Scientist: How does an antibody hold on to a surface where acidic side chains, small polar groups and exposed backbone lie beside a little nonpolar patch? Each polar group it buries gives up water and needs a partner in return. That is the problem posed by this helix-turn-helix transcriptional regulator from Natranaeroarchaeum.

The target sequence is: MSQVGHHAPLPEGITSPRAKLVYLHIAVSGGASVQELEQTLRMSKLALFGVLDSLESAGFISQVDHRYTCKT

The starting antibody Fv is: VH: EVQLVESGGDLVKPGGSLKLSCAASGFTFSRYYMSWVRQTPDKRLEWVATINQDGSNKYYPDTVKGRFTISRDNAKNTLYLQMSSLKSEDTAMYYCTRGPTPKKIAPGAMDYWGQGTSVTVSS VL: NIMMTQSPSSLAVSAGEKVTMNCKSSQSLYNDNIGRNRLAWYQQKPGQSPKLLIYWASTRYSGVPDRFTGSGSGTDFTLTISSVQTEDLAVYYCHQRLSINDQTFGGGTKLEIK

The two are predicted to dock like this:
């Protein structure tokens, strides 16, 4: 997914504002590293890792070769 | 229908090594995280390892970290567990499990388990 | 690590009776990023491997009879079987996965049918 139309897809079941922000950034960019997310979103590593772990363990994102991508 | 069939369990001496296999069928194997869970003789269940879709990320509890390696061959639809430096407390039935699911709203649980393969570590 | 404690360790009831078993965690299993309690229940019948019954504390997995009800939140969770059938003879395990690196099971509750 490389292009967003009029509506960005946000799946049901991501509830916190931080988790929504992280998910949408990964979806729009087509993938992101932790470093890219930290810099772009200005989140501390501690907060970011907590959100990423939540999204990954619940199955909304996956990590391949140090990059997070959205599941389809 | 989803099937997970484990093999390779054996009797080994302490300090020995063993490699377990899990043959998967009935689903798109490469789209799933896979795990190993063991059941000790007292019937307790313990998570052993998890691997992502292409095998680039692997997760372990401290109890097996450094001794066990999970891996997968997506061309063969097979999950593996390489065990080394085996101890008597590694004696268990080892189950191959599937999850989390590839859907956007995933249950976050292991929805299919194989029949298990038995490992005994004894002098 | 999150400790999971199940009670009772075993119980015996007659078919048709209501059964309640408990699972407690050493810390909250509620994930405010996902809005879910990361708690599952598994059933293991004699000679078989475990089967998923309940996930997210209260959601029945596909094909699970509605006599199985999961409830609770935070640190205290309950599995209830409203009218026990003879085929419900099993050990029941709770399982937490708050983190991909931190997964633990309770010690199990053995249900016997008189």
């Amino acid at each position: 997914m490389s292009q967003v139309g009029h509506h960005a897809p946000l799946p049901e079941g991501i509830t916190s504002p931080r988790a929504k922000l992280v998910y949408l950034h990964i979806a729009v960019s087509g993938g992101a590293s932790v470093q890219e997310l930290e810099q772009t979103l200005r989140m501390s590593k501690l907060a970011l890792f907590g959100v990423l772990d939540s999204l990954e363990s619940a199955g909304f994102i996956s990590q391949v070769d140090h990059r997070y991508t959205c599941k389809t | 229908e989803v099937q997970l069939v484990e093999s390779g369990g054996d009797l080994v001496k302490p300090g020995g090594s063993l490699k377990l296999s899990c043959a998967a069928s009935g689903f798109t194997f490469s789209r799933y995280y896979m795990s190993w869970v063991r059941q000790t003789p007292d019937k307790r269940l313990e998570w052993v390892a998890t691997i992502n879709q292409d095998g680039s990320n692997k997760y372990y509890p401290d109890t097996v970290k450094g001794r066990f390696t999970i891996s997968r061959d997506n061309a063969k639809n097979t999950l593996y567990l390489q065990m080394s430096s085996l101890k008597s407390e590694d004696t268990a039935m080892y189950y191959c499990t599937r999850g989390p699911t590839p859907k956007k709203i995933a249950p976050g649980a292991m929805d299919y388990w194989g029949q298990g393969t038995s490992v005994t570590v004894s002098s | 690590n999150i400790m999971m404690t199940q009670s009772p360790s075993s119980l015996a009831v007659s078919a048709g009776e209501k059964v309640t078993m408990n699972c407690k965690s050493s810390q909250s299993l509620y994930n405010d990023n996902i809005g879910r309690n990361r708690l599952a229940w598994y059933q293991q019948k004699p000679g078989q491997s475990p089967k998923l019954l309940i996930y997210w504390a209260s959601t029945r997995y596909s094909g699970v009879p509605d006599r199985f009800t999961g409830s609770g939140s935070g640190t205290d969770f309950t599995l209830t079987i409203s009218s026990v059938q003879t085929e419900d003879l099993a050990v029941y395990y709770c399982h937490q996965r708050l983190s991909i690196n931190d997964q633990t099971f309770g010690g199990g509750t053995k249900l016997e049918i008189k």

HC and LC mark its heavy (VH) and light (VL) chains, each numbered sequentially, and residues with neither label are the target's. What is the evidence?

Colleague: All structures and binding effects here are computed, with nothing measured. Each design is compared with the reference, the best so far. At the start, LC CDR1 lies against T15, S16 and the helix around S54, while HC CDR1 and CDR2 face E56 and the stretch around Q63.

Scientist: After LC I34L, in CDR1, does the antibody bind more or less avidly?

Colleague: Apparently neither; predicted binding looks unchanged, so the reference stays. LC I34 rests against S54, L55, A58 and F60. Leucine keeps S54 and F60, while HC P102 and HC K104 pick up contacts with K71 and T72. A similarly sized hydrophobe seems to serve about as well.

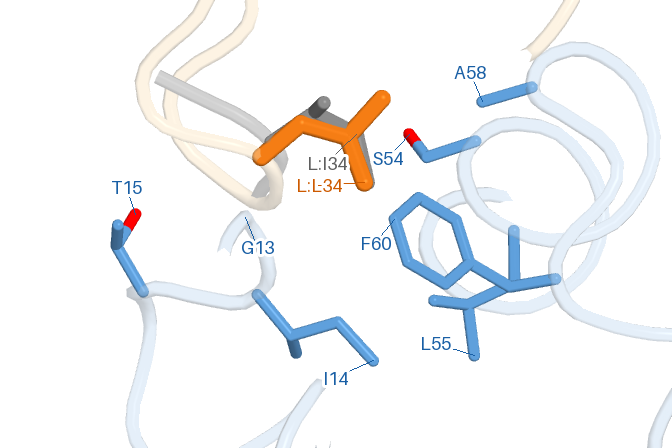
LC I34L near S54, L55, A58 and F60, with the old side chain gray, the new one orange and target residues blue. Here and below, any dashes link polar atoms that lie close in one sampled model; a bond that most other predictions lack is treated as absent in the text.

Scientist: Does HC N52R, in CDR2, favor binding or disfavor it?

Colleague: Favors it, in the prediction, and this becomes the reference. The asparagine hydrogen-bonds to the Q63 backbone. Arginine, longer and positive, forms a salt bridge with E56 while hydrogen-bonding to and lying against Q63. The pose also shifts: HC contacts around S62 to V64 are lost, LC R97 pairs with D53, LC W56 meets A58, and LC D32 bonds backbone to backbone with S16. The gain may reflect this whole rearrangement.

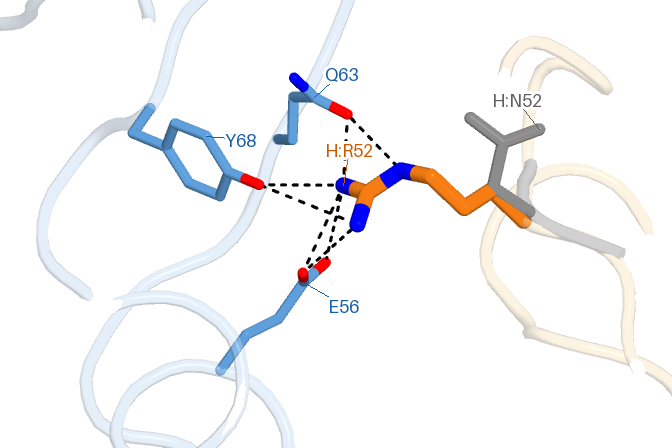
HC N52R near E56 and Q63, with the old binder laid onto the new pose.

Scientist: Does the design with HC Y33R and LC I100P show enhanced affinity over the reference?

Colleague: Yes, predicted affinity is enhanced, and both mutations carry forward. In HC CDR1, the tyrosine hydrogen-bonds to and leans on E56, whereas arginine makes salt bridges with D53 and E56. In LC CDR3, proline sits against D53 as isoleucine does. Charge pairing is a plausible cause, but the mutations arrive together, so neither can take the credit.

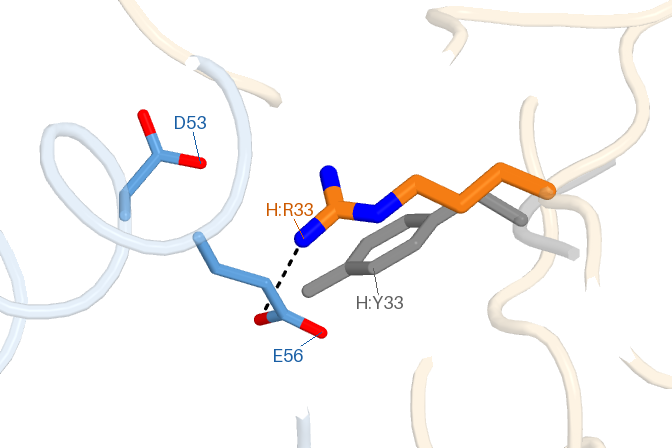
HC Y33R beside D53 and E56.

Scientist: Do LC D32N and LC I34R together represent an improvement in binding?

Colleague: No, a large predicted regression, and the reference stands. There, LC D32 bonds through its backbone to T15 and S16, and LC I34 covers S54, A58 and F60. The new design has no reliable modelled placement, so its contacts cannot be read. A long, charged side chain may fit that largely nonpolar patch badly, though this pair cannot establish it.

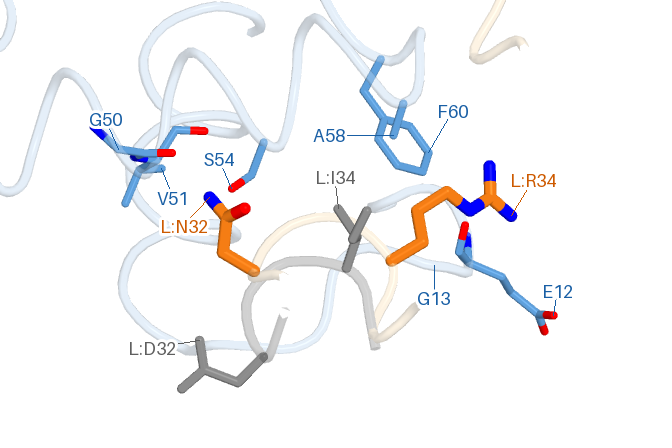
LC I34R and LC D32N near G13, S54, A58 and F60, with the variant laid onto the earlier design's pose.

Scientist: Would LC N31D help or hurt the interaction?

Colleague: Help, by the computation, so it joins the reference. Both asparagine and aspartate hydrogen-bond to S54, and the contacts therefore don't explain the gain. A carboxylate might accept that bond more strongly, but that is conjecture.

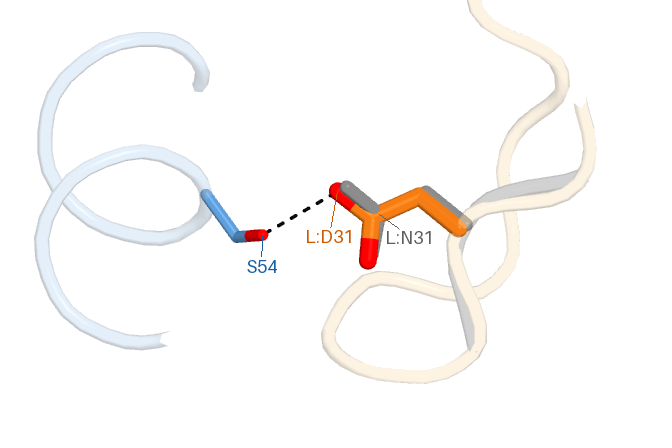
LC N31D beside S54.

Scientist: With HC S56N and LC G35Q, is binding more or less avid?

Colleague: Much less avid, the prediction suggests, and neither is kept. HC S56 only grazes Q63, and asparagine finds no lasting partner. LC G35 makes a backbone hydrogen bond to T15. Glutamine merely rests against T15, and the backbone bond between LC D32 and S16 goes too. Glycine permits backbone angles that other residues resist, so the loop may be distorted, although the pair leaves the cause open.

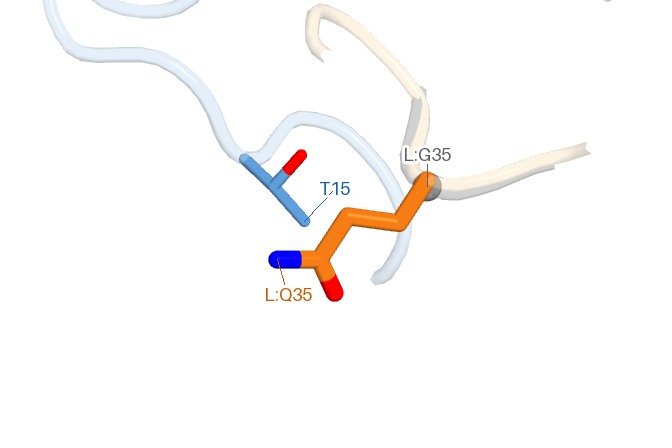
LC G35Q beside T15.

Scientist: Does LC R38E, in CDR1, favor binding or disfavor it?

Colleague: It is predicted to disfavor it, so arginine stays. In the reference, LC R38 forms a salt bridge with D53 and a hydrogen bond with S57. Glutamate loses both and just brushes S57. Placing a negative charge near D53 probably adds to the cost.

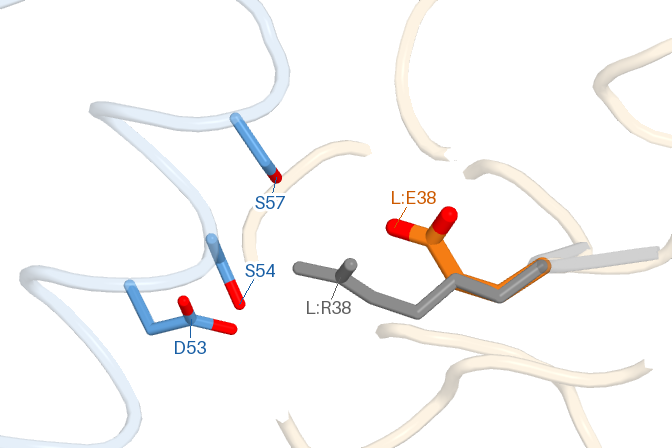
LC R38E near D53, S54 and S57.

Scientist: Do HC R52F and LC R38Y give enhanced affinity?

Colleague: No, expected affinity is greatly diminished, and both arginines remain. Phenylalanine at HC 52 hardly reaches E56 or Q63. Tyrosine at LC 38 hydrogen-bonds to and lies against S57, but gives up the D53 salt bridge. HC Q53 gains a hydrogen bond to E56, while LC N33 loses touch with V51. Neutral rings seem poor substitutes for these charges, though the loss cannot be divided between them.

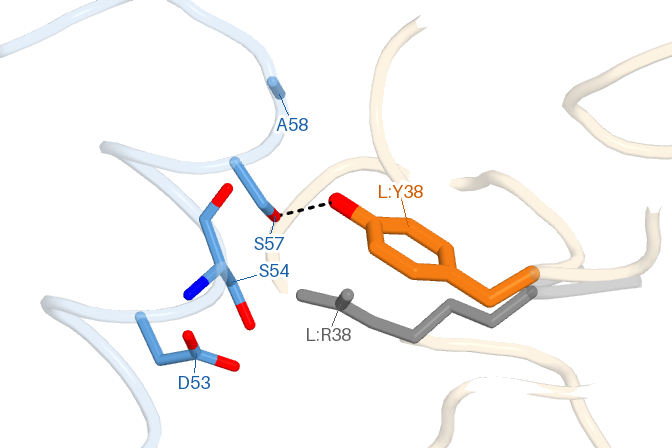
LC R38Y near D53, S54, S57 and A58.

Scientist: Are HC Y32N and HC P102S an improvement?

Colleague: Yes, a predicted improvement, and both enter the reference. HC 32, in CDR1, makes no persistent contact as either residue, nor does HC P102 in CDR3. Serine there settles against E56 and makes a backbone hydrogen bond to K71, while HC K103 leaves G59. Replacing proline frees a backbone NH and loosens the loop, which could allow this, but an indirect effect from HC 32 remains possible.

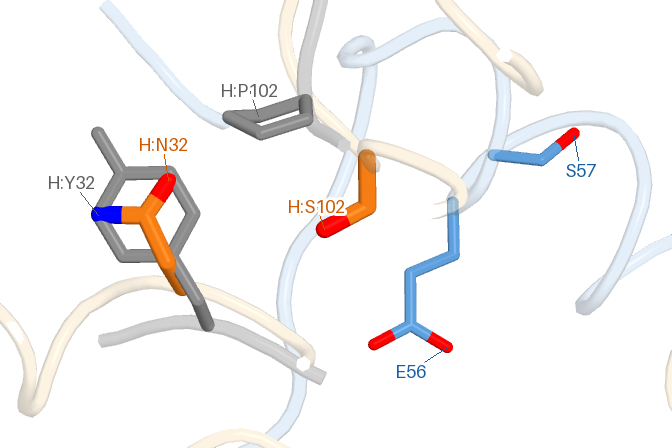
HC P102S and HC Y32N, with E56 and S57.

Scientist: Would LC I34L help or hurt on this reference?

Colleague: Neither, really, as modelled, so isoleucine stays. Leucine covers the same S54, A58 and F60, and HC K104 gains contact with F60. The exact branching seems to matter little.

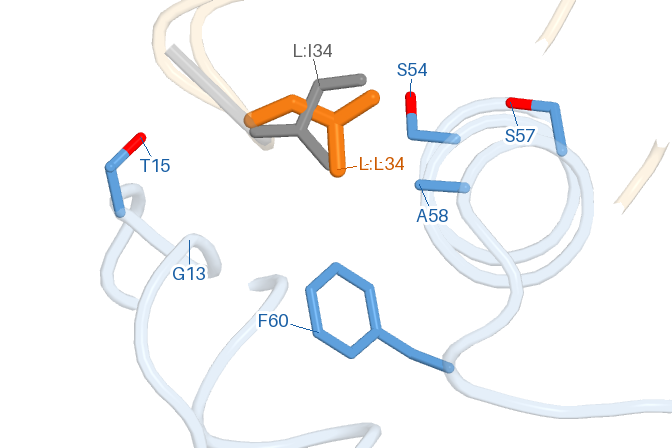
LC I34L near S54, A58 and F60.

Scientist: After LC I34T, is binding more or less avid?

Colleague: Far less avid, it is predicted, and the mutation is dropped. Threonine keeps S54 and A58 but loses F60. HC S102 also loses its contacts with E56 and K71, and HC D54 comes near the like-charged D65, although HC R33 regains a salt bridge with D53. Threonine is branched like isoleucine but smaller and polar, suggesting that this patch needs nonpolar bulk.

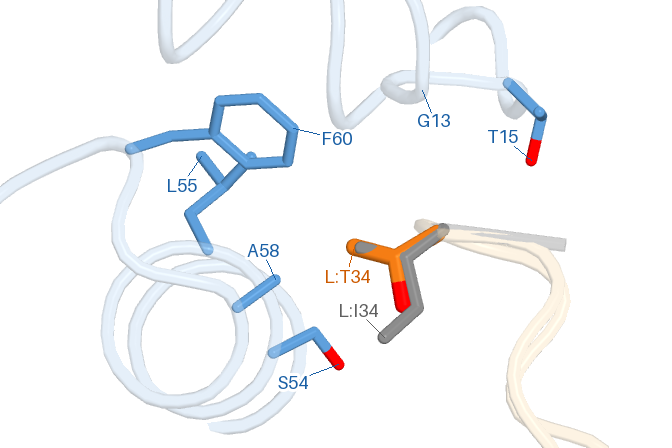
LC I34T near S54, A58 and F60.

Scientist: Does HC S56N with LC I34R favor binding or disfavor it?

Colleague: Strongly disfavors it, according to the prediction, and the reference holds. No trustworthy pose emerges, so nothing shows what replaces the light touch of HC S56 on Q63, or the packing of LC I34 on S54, A58 and F60. Both designs containing LC I34R behave this way, which casts suspicion on it.

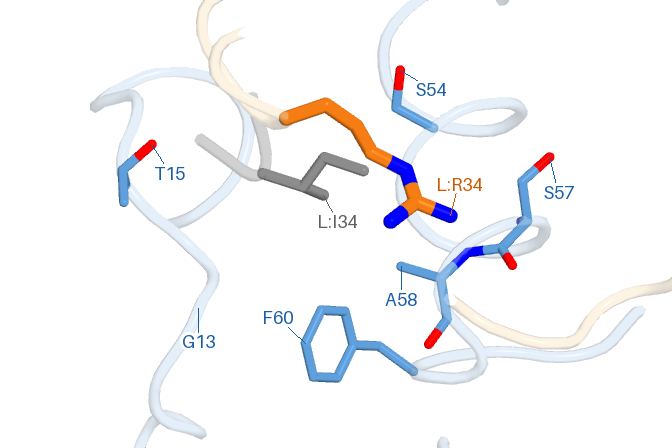
LC I34R near S54, A58 and F60.

Scientist: Does HC S56N alone enhance affinity?

Colleague: No, computed affinity is comparable, and serine is retained. A faint contact with Q63 becomes a faint contact with H66. This points to LC I34R as the trouble in the previous design and, less directly because the reference has changed, to LC G35Q in the earlier pair.

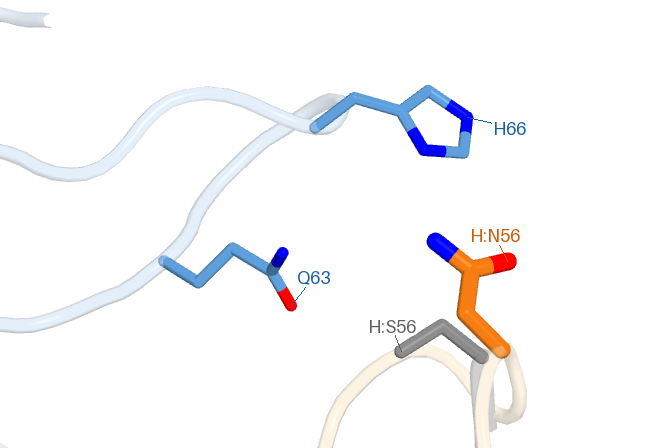
HC S56N near Q63 and H66.

Scientist: Is HC N57L, in CDR2, an improvement?

Colleague: No; predicted binding is neither better nor worse, so the reference is unchanged. The asparagine by now only skims Q63, and leucine has no stable contact. There seems to be little to lose at this edge.

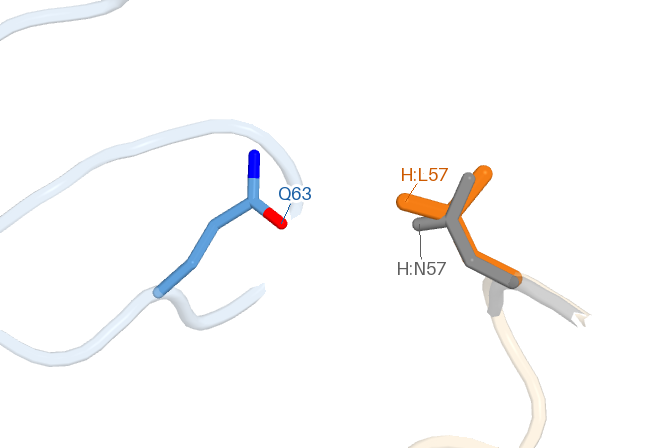
HC N57L near Q63.

Scientist: Would HC S56D with LC G35M help or hurt?

Colleague: Hurt, and badly, in the prediction, so neither is adopted. Aspartate trades a glancing contact with Q63 for a hydrogen bond and packing with H66. Methionine lies against T15 but loses glycine's backbone bond to it, while LC D32 loses S16 and LC N33 loses V51. The resemblance to LC G35Q implicates the loss of glycine, although HC S56D is not tested alone.

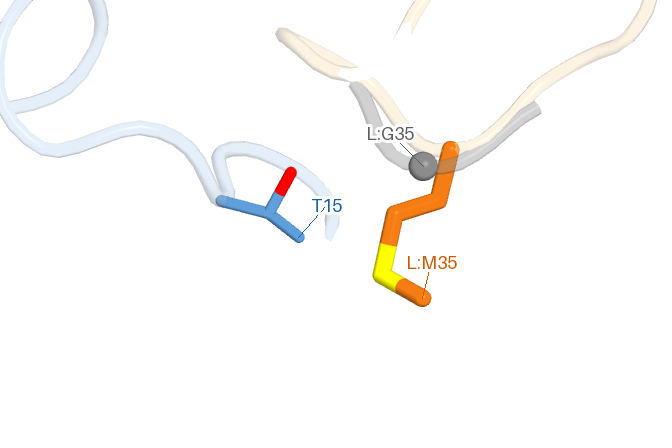
LC G35M beside T15.

Scientist: Which design is best overall?

Colleague: The one combining HC Y32N, HC Y33R, HC N52R and HC P102S with LC N31D and LC I100P. It is predicted to bind far better than the start, with a confidently modelled interface.

Its sequence is: VH: EVQLVESGGDLVKPGGSLKLSCAASGFTFSRNRMSWVRQTPDKRLEWVATIRQDGSNKYYPDTVKGRFTISRDNAKNTLYLQMSSLKSEDTAMYYCTRGPTSKKIAPGAMDYWGQGTSVTVSS VL: NIMMTQSPSSLAVSAGEKVTMNCKSSQSLYDDNIGRNRLAWYQQKPGQSPKLLIYWASTRYSGVPDRFTGSGSGTDFTLTISSVQTEDLAVYYCHQRLSPNDQTFGGGTKLEIK

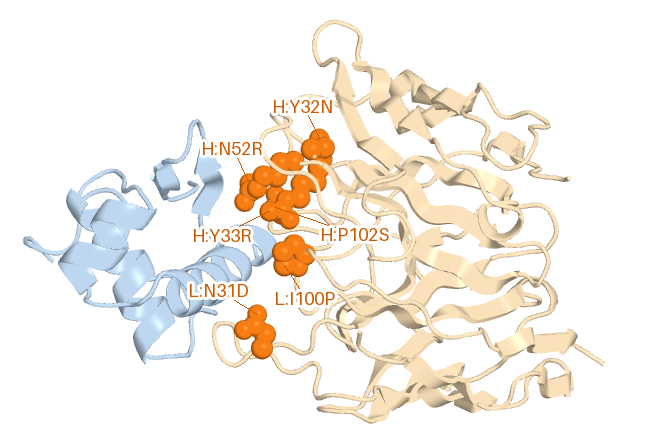
The final complex, with the target pale blue, the binder pale orange and side chains that differ from the start as orange spheres.

Scientist: So what does this target want from a binder?

Colleague: The predictions favor positive charge facing its acidic helix: HC R33 and HC R52 at E56, and LC R38 and LC R97 at D53. They favor an LC CDR1 that fits the backbone around T15 and S16, with aspartate at LC 31 bonding to S54, LC N33 bonding to T15, S16 and S54, and probably glycine at LC 35. LC 34 needs a hydrophobe such as isoleucine or leucine against A58 and F60. Serine at HC 102 adds contact with E56 and K71, though its benefit is seen only alongside HC Y32N. HC 56 and HC 57 tolerate the single mutations tried, without gain.

The predictions argue against reversing the charge at LC 38, exchanging HC R52 and LC R38 together for aromatics, putting threonine or arginine at LC 34, and, by inference from paired mutations, placing a long side chain at LC 35.